User: What is the target?

Advisor: It is the protein component of ribonuclease P from Acidobacteriota, part of the enzyme that trims precursor tRNA.

User: Where does the binder sit? Here are the sequences.

Target: MPKSISLRKSQEFRTVYEKGKRLDGHFITVFVSPNHLDCHRLGITASRKVSLRAVDRNRLKRLIRETFRLSEIVVSSTEKRYDWVINVKRSLLKVKLADSLKDFQRLISCLAIEEESKTYQAGQEKP

Starting 64-residue minibinder: MSSFEKIREENMEKLRKSGKEGEAKVFKVLFRGVFRQLAKNGEEVTPEKVGNQAKKVLKEIFDN

Folding the sequences together gives this model.
Amino acid sequence: MPKSISLRKSQEFRTVYEKGKRLDGHFITVFVSPNHLDCHRLGITASRKVSLRAVDRNRLKRLIRETFRLSEIVVSSTEKRYDWVINVKRSLLKVKLADSLKDFQRLISCLAIEEESKTYQAGQEKP
Amino acid sequence: MSSFEKIREENMEKLRKSGKEGEAKVFKVLFRGVFRQLAKNGEEVTPEKVGNQAKKVLKEIFDN
């Protein structure tokens, strides 16, 4: 079972933003960067541009944490372990957990497919 | 071919024949994820259980 560990340091977030792959959903943007750890790590950004109210931003962060936790099947389908940074979009304010889950699980399924494609291509690449 | 591989390929082929190549690719990765989750949890892992749960998640992703 993968451990759920939070990204804490500004540099960790910056590294994922700079080096990570961007995956755009309807309600979230996901940045992922492979790590060399035994677990996935999660960071969440809810800017004041999404809502000026701290209660709203905290609610959205909790929604994303729950979405990530409930997505174990899809996260388990990836070959690598990643640092994840999830930026919430304003559109997330008006939706429920089911919508957030659908958005996230679709994006991670695409990531897992890309991983498999790259592994296959690398195995066939010429010197 | 194992009974797991057989169930996986049957579901993927049904999706391909329906013109749903993208969903077939997603099903393959979901099948792997379900297998890993059940095994890690110490649950009984059967081809039917893995296939059914993978189909359920697939529908949740692609249902409108």

Advisor: Its second and third helices lie against two helical stretches of the target, E72 to S77 and L101 to E116, and the target loop at T78 and E79. Every structure and binding change here is a computational prediction, not an observation. Each trial alters the best binder so far, called the parent.

User: Binder I61, in helix 3, rests against target Q105 and R106. Does the substitution I61M improve or worsen binding?

Advisor: It greatly improves predicted binding and enters the parent. M61 still packs against Q105, and its backbone hydrogen-bonds to R106. Binder K28 also gains a hydrogen bond to target Y120. Unbranched, flexible methionine may settle more easily here.

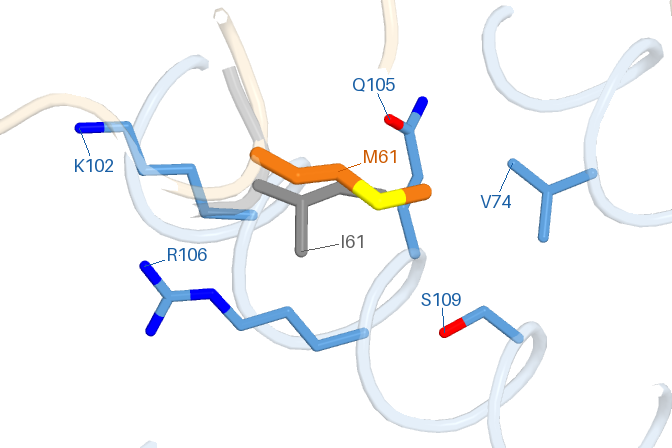
I61M near target Q105, R106 and S109, with the old side chain gray, the new one orange and target residues blue. Dashes in these pictures mark polar contacts in a single prediction; a bond that most other predictions lack is treated as absent in the text.

User: V34, in helix 2, contacts target I73. What is your best estimate for V34A?

Advisor: It strengthens binding, by this estimate, and is kept. A34 retains the contact, while binder L30 and V57 now reach target V74 and I73, respectively. The smaller side chain probably lets the helices nestle closer.

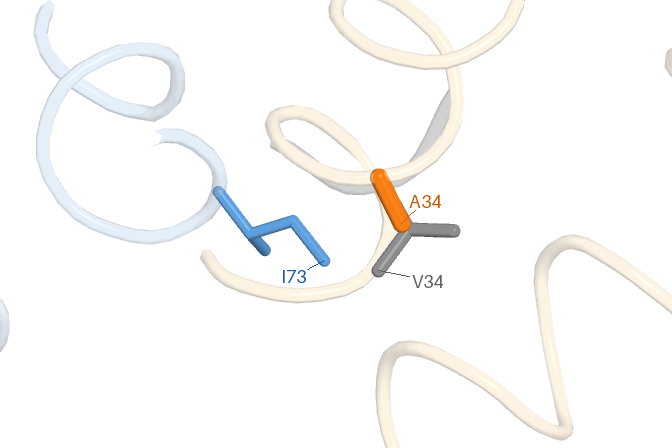
V34A beside target I73.

User: K25 grazes target I113, E60 grazes target K102 and Q105, and M61 engages target Q105 and R106. Are K25V, E60L and M61D together likely to be harmful?

Advisor: Yes, likely very harmful: no reliable bound arrangement emerges. Aspartate may be too short and polar to replace methionine's packing, but the three effects cannot be separated.

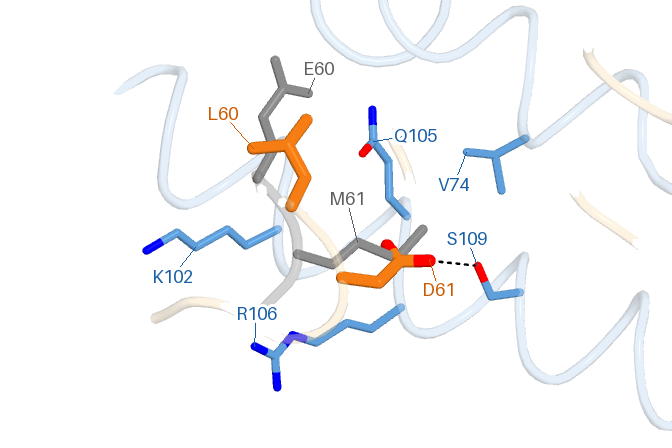
M61D and E60L near target K102, Q105 and R106.

User: K25 skims target I113, and A34 sits against target I73. Hypothetically, would K25L with A34R make binding worse or better?

Advisor: Much worse, in the prediction, with no convincing placement of the binder. Arginine plausibly crowds the space where alanine fits, though K25L may contribute.

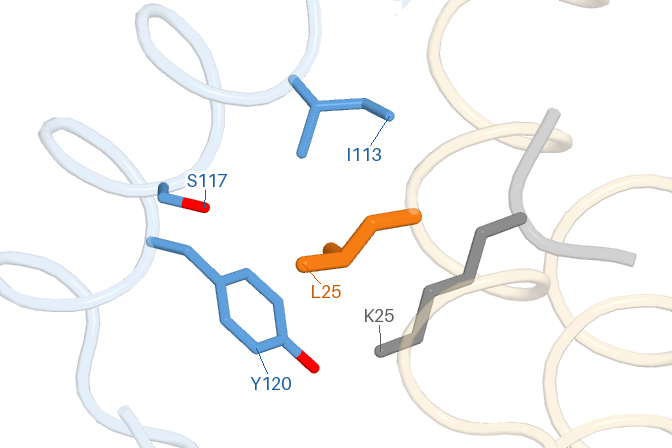
K25L near target I113, S117 and Y120.

User: E60, in helix 3, only brushes target K102 and Q105. Is the E60W variant worse than the parent?

Advisor: Yes, it is predicted to be worse. W60 packs against target A98, L101 and K102, but binder V26 loses target S109 and binder A34 loses target I73. The bulky ring may win local contacts by shifting the rest of the binder.

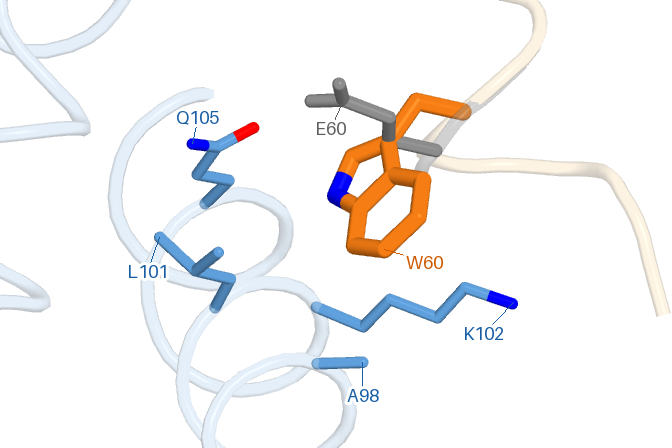
E60W among target A98, L101, K102 and Q105.

User: R36, in helix 2, lies against target S76, hydrogen-bonds to the backbone of S76 and T78, and forms a salt bridge with target E79. Does R36P improve or worsen binding?

Advisor: It worsens predicted binding sharply, leaving no dependable complex. Proline cannot make those polar contacts and tends to disrupt helices, so either effect could be responsible.

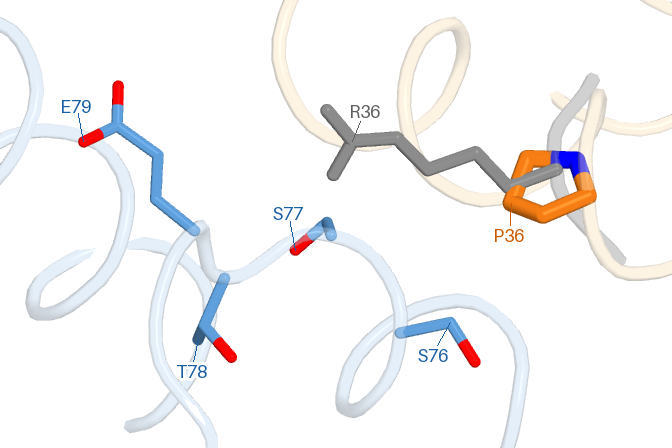
R36P beside target S76, S77, T78 and E79.

User: K28, in helix 2, packs against target E116 and pairs with its charge. How do you estimate K28A fares?

Advisor: It preserves binding, by this estimate, and the parent stays. A28 makes no lasting contact, while binder F62 gains one with target R106. The salt bridge seems dispensable, perhaps because binder R32 also pairs with E116.

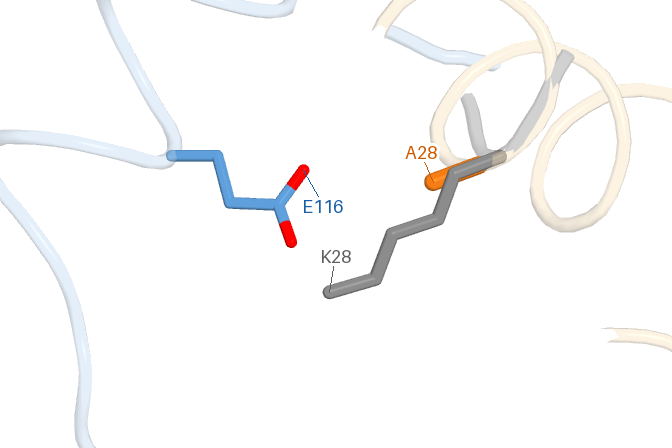
K28A opposite target E116.

User: N64, the binder's terminal residue, lightly touches target K102. Is N64T likely to be harmful?

Advisor: No, likely neutral, and it is not kept. T64 has no persistent contact, suggesting that this tip contributes little.

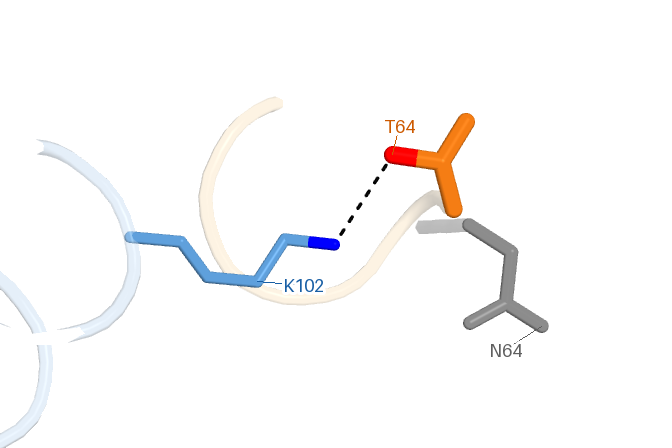
N64T near target K102.

User: In helix 2, V29 packs against target A112 and I113, and G33 grazes target I73, S76 and S77. Would V29Y with G33F make binding worse or better?

Advisor: Far worse, as modelled, with no trustworthy docking. Two aromatic rings probably overfill a closely fitting surface, although neither is tested alone.

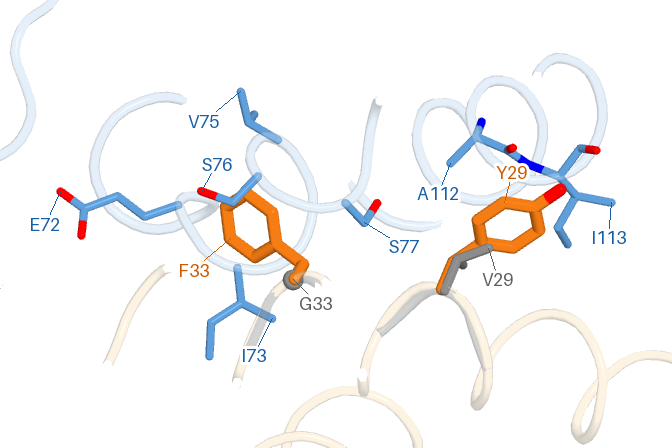
V29Y and G33F laid onto the parent's pose, near target I73, S76, S77, A112 and I113.

User: V57, in helix 3, leans on target I73. Is the V57P variant worse than the parent?

Advisor: Yes, its predicted binding is weaker. P57 still touches I73, binder E60 gains a hydrogen bond to target Q105, and binder M61 reaches target S109. Those contacts do not explain the decline; proline may strain the helix.

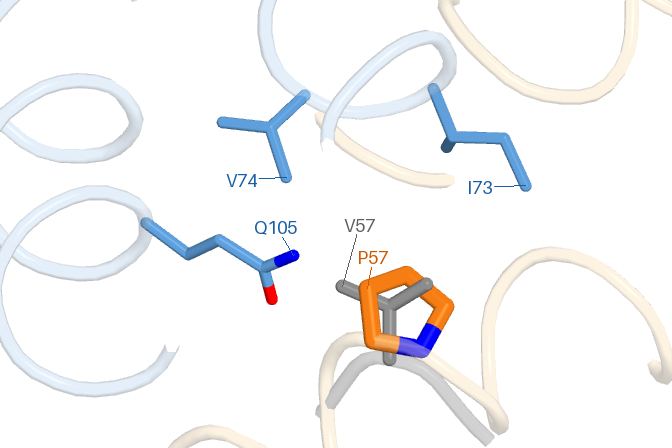
V57P near target I73, V74 and Q105.

User: M61 packs against target Q105, with a backbone hydrogen bond to target R106. Does M61R improve or worsen binding?

Advisor: It worsens it greatly in the prediction, which finds no settled pose. Arginine puts a positive charge near target K102 and R106. Since the aspartate variant also fares badly, this position probably needs a nonpolar side chain.

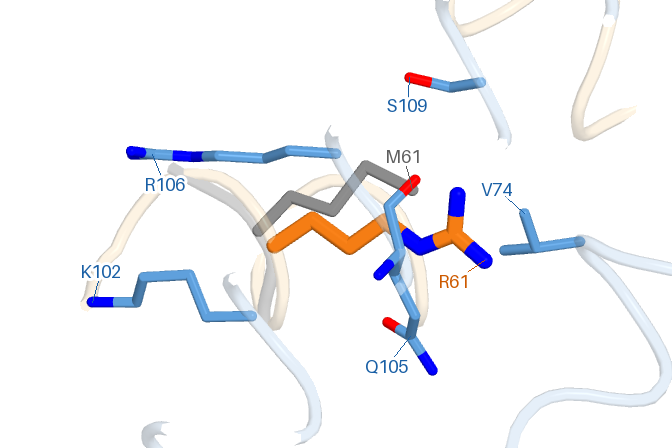
M61R laid onto the parent's pose, near target K102, Q105 and R106.

User: R32, in helix 2, hydrogen-bonds to the backbone of target S77 and forms salt bridges with target E79 and E116. E60 grazes target K102 and Q105. What is your estimate for R32K with E60L?

Advisor: The pair strengthens binding, by this estimate, and both are carried forward. K32 keeps both salt bridges and packs against S77 and E79, while binder V29's backbone now hydrogen-bonds to S77. L60 just brushes K102. Slimmer lysine may allow a closer fit, but neither substitution can be credited alone.

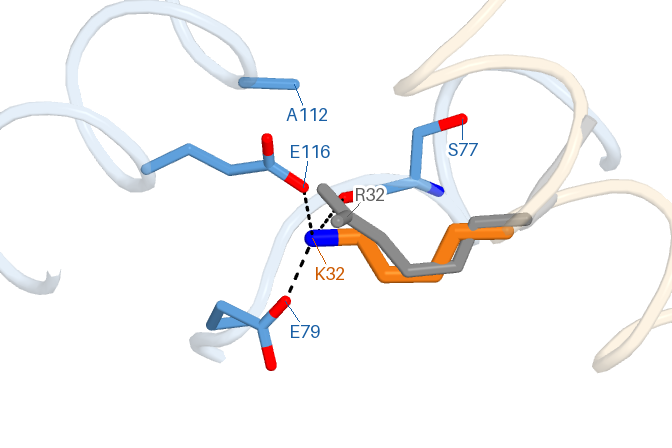
R32K among target S77, E79 and E116.

User: K28 now only skims target E116, and N41, also in helix 2, has no stable contact. Are K28R and N41R likely to be harmful?

Advisor: No, likely neutral, so the parent stands. R28 forms a salt bridge with E116, and R41 with target E72. Binder Q37 loses its hydrogen bond to E72 and packs against target S76. The new pairings may merely offset that loss.

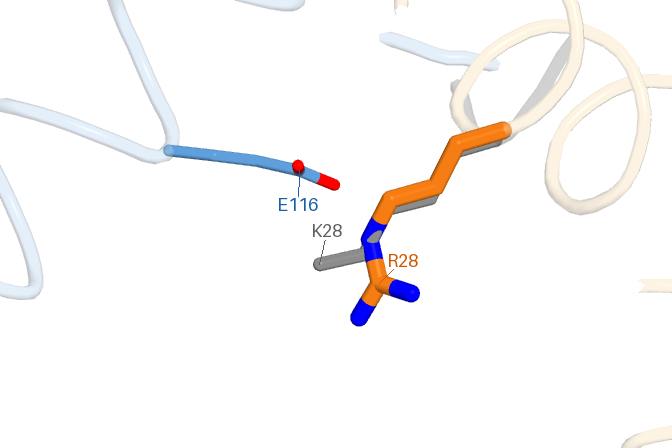
K28R beside target E116.

User: K28 brushes target E116. V29 contacts target A112, I113 and E116, and its backbone bonds to target S77. Would K28G with V29K be worse or better?

Advisor: Much worse, by prediction, with no credible complex. Because position 28 tolerates alanine, suspicion falls on the long, charged lysine at a snug, largely nonpolar patch. Glycine could also loosen the helix.

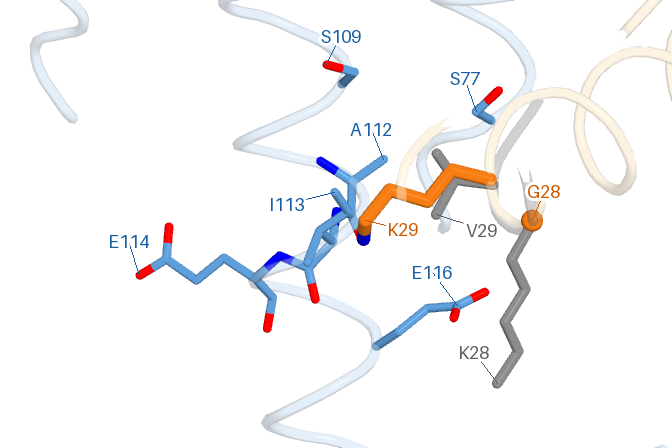
V29K and K28G laid onto the parent's pose, near target A112, I113 and E116.

User: D63, in the binder's tail, hydrogen-bonds through its backbone to target K102. Is the D63A variant worse than the parent?

Advisor: No, it is predicted to be equivalent, and is not adopted. A63 keeps the bond, as expected for one that uses no side chain.

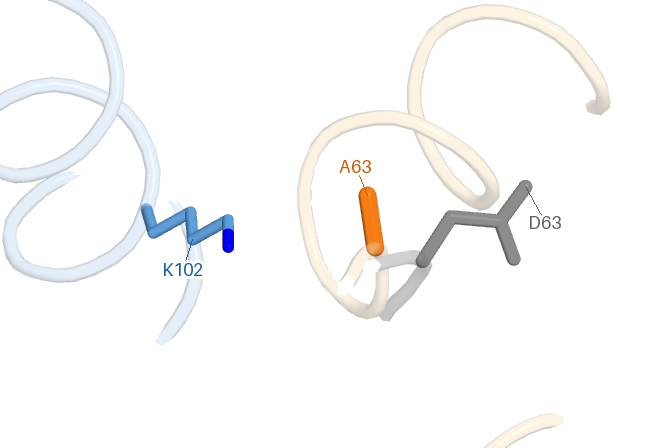
D63A beside target K102.

User: K6, in helix 1, and N41 make no regular target contact, while Q53, in helix 3, grazes target I73. Do K6R, N41R and Q53N together improve or worsen binding?

Advisor: They improve predicted binding, and all three join the parent. R41 pairs with target E72, R6 makes no steady contact, and N53 still grazes I73. Binder L60 now packs against target L101, while binder Q37 loses a hydrogen bond to target S76. The salt bridge may help, but N41R brings no gain alongside K28R, so the cause is uncertain.

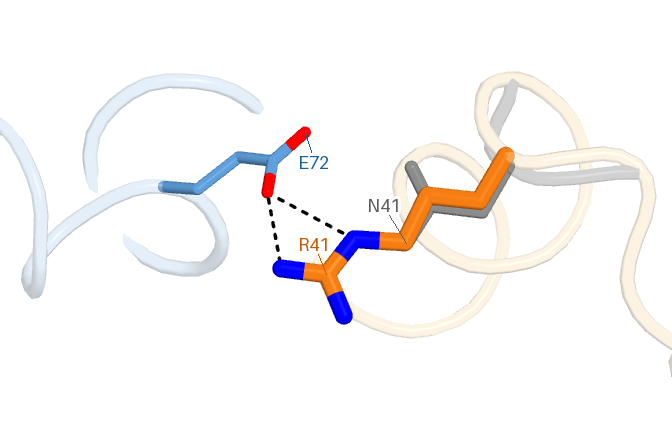
N41R beside target E72.

User: L60 rests on target L101. What is your best estimate for L60A?

Advisor: It preserves binding, by this estimate, and leucine stays. A60 only brushes target K102, and binder M61 loses its contact with target S109. Leucine's packing therefore appears optional.

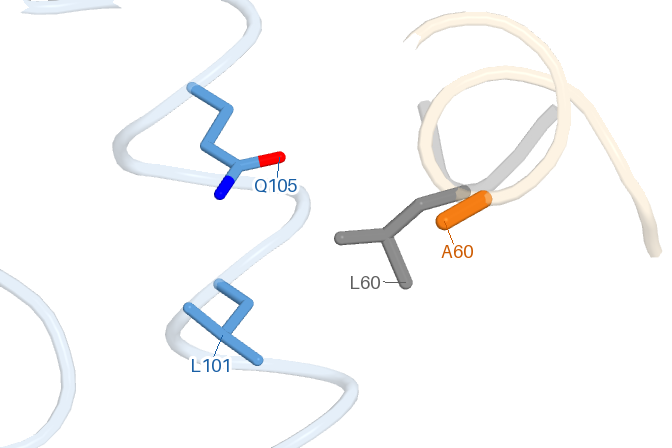
L60A near target L101 and Q105.

User: V29 lies against target A112 and I113, its backbone bonded to target S77. Is V29R likely to be harmful?

Advisor: Yes, likely very harmful, with no well-defined binding pose. This lone substitution supports the inference from the tyrosine and lysine variants that large side chains fit poorly here.

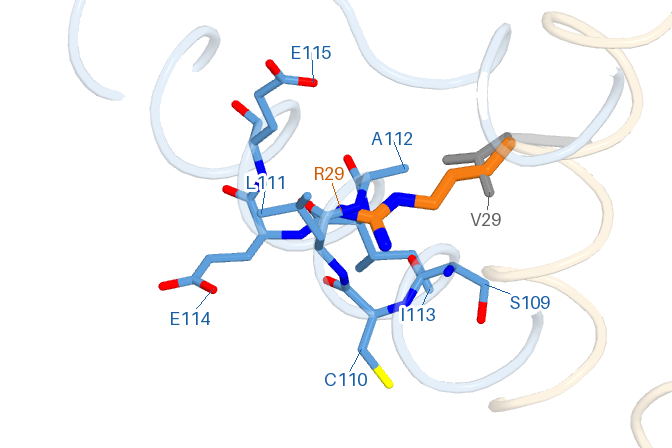
V29R laid onto the parent's pose, near target S109, A112 and I113.

User: Which design is best overall?

Advisor: The one carrying K6R, R32K, V34A, N41R, Q53N, E60L and I61M. Its interface is modelled with confidence, and its predicted binding is far better than the starting design's.

Final sequence: MSSFERIREENMEKLRKSGKEGEAKVFKVLFKGAFRQLAKRGEEVTPEKVGNNAKKVLKLMFDN

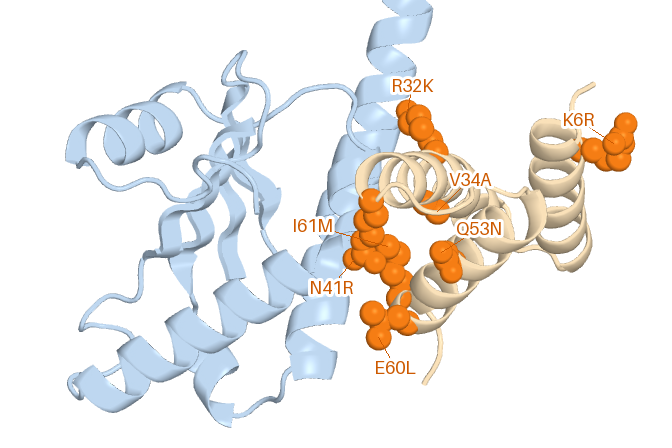
The whole final complex, target pale blue and binder pale orange, with side chains that differ from the start as orange spheres.

User: What does this target want from a binder?

Advisor: The predictions favor a close-fitting nonpolar center. Binder V29 covers target A112 and I113, binder A34 and V57 meet target I73, and binder L30 meets target V74. Alanine outperforms valine at 34, and methionine is the best residue tried at 61, against target Q105, R106 and S109.

Around that center, they favor positive side chains facing the target's glutamates: binder K32 with E79 and E116, R36 with E79 and the neighboring backbone, and possibly R41 with E72, which binder Q37 also hydrogen-bonds. Binder positions 28, 63 and 64 tolerate the replacements tried singly, and 60 accepts leucine or alanine.

They disfavor large side chains at 29, charge at 61, tryptophan at 60 and proline at 36 or 57. Bulk at 33 or 34 also looks risky, though that evidence comes only from combined substitutions.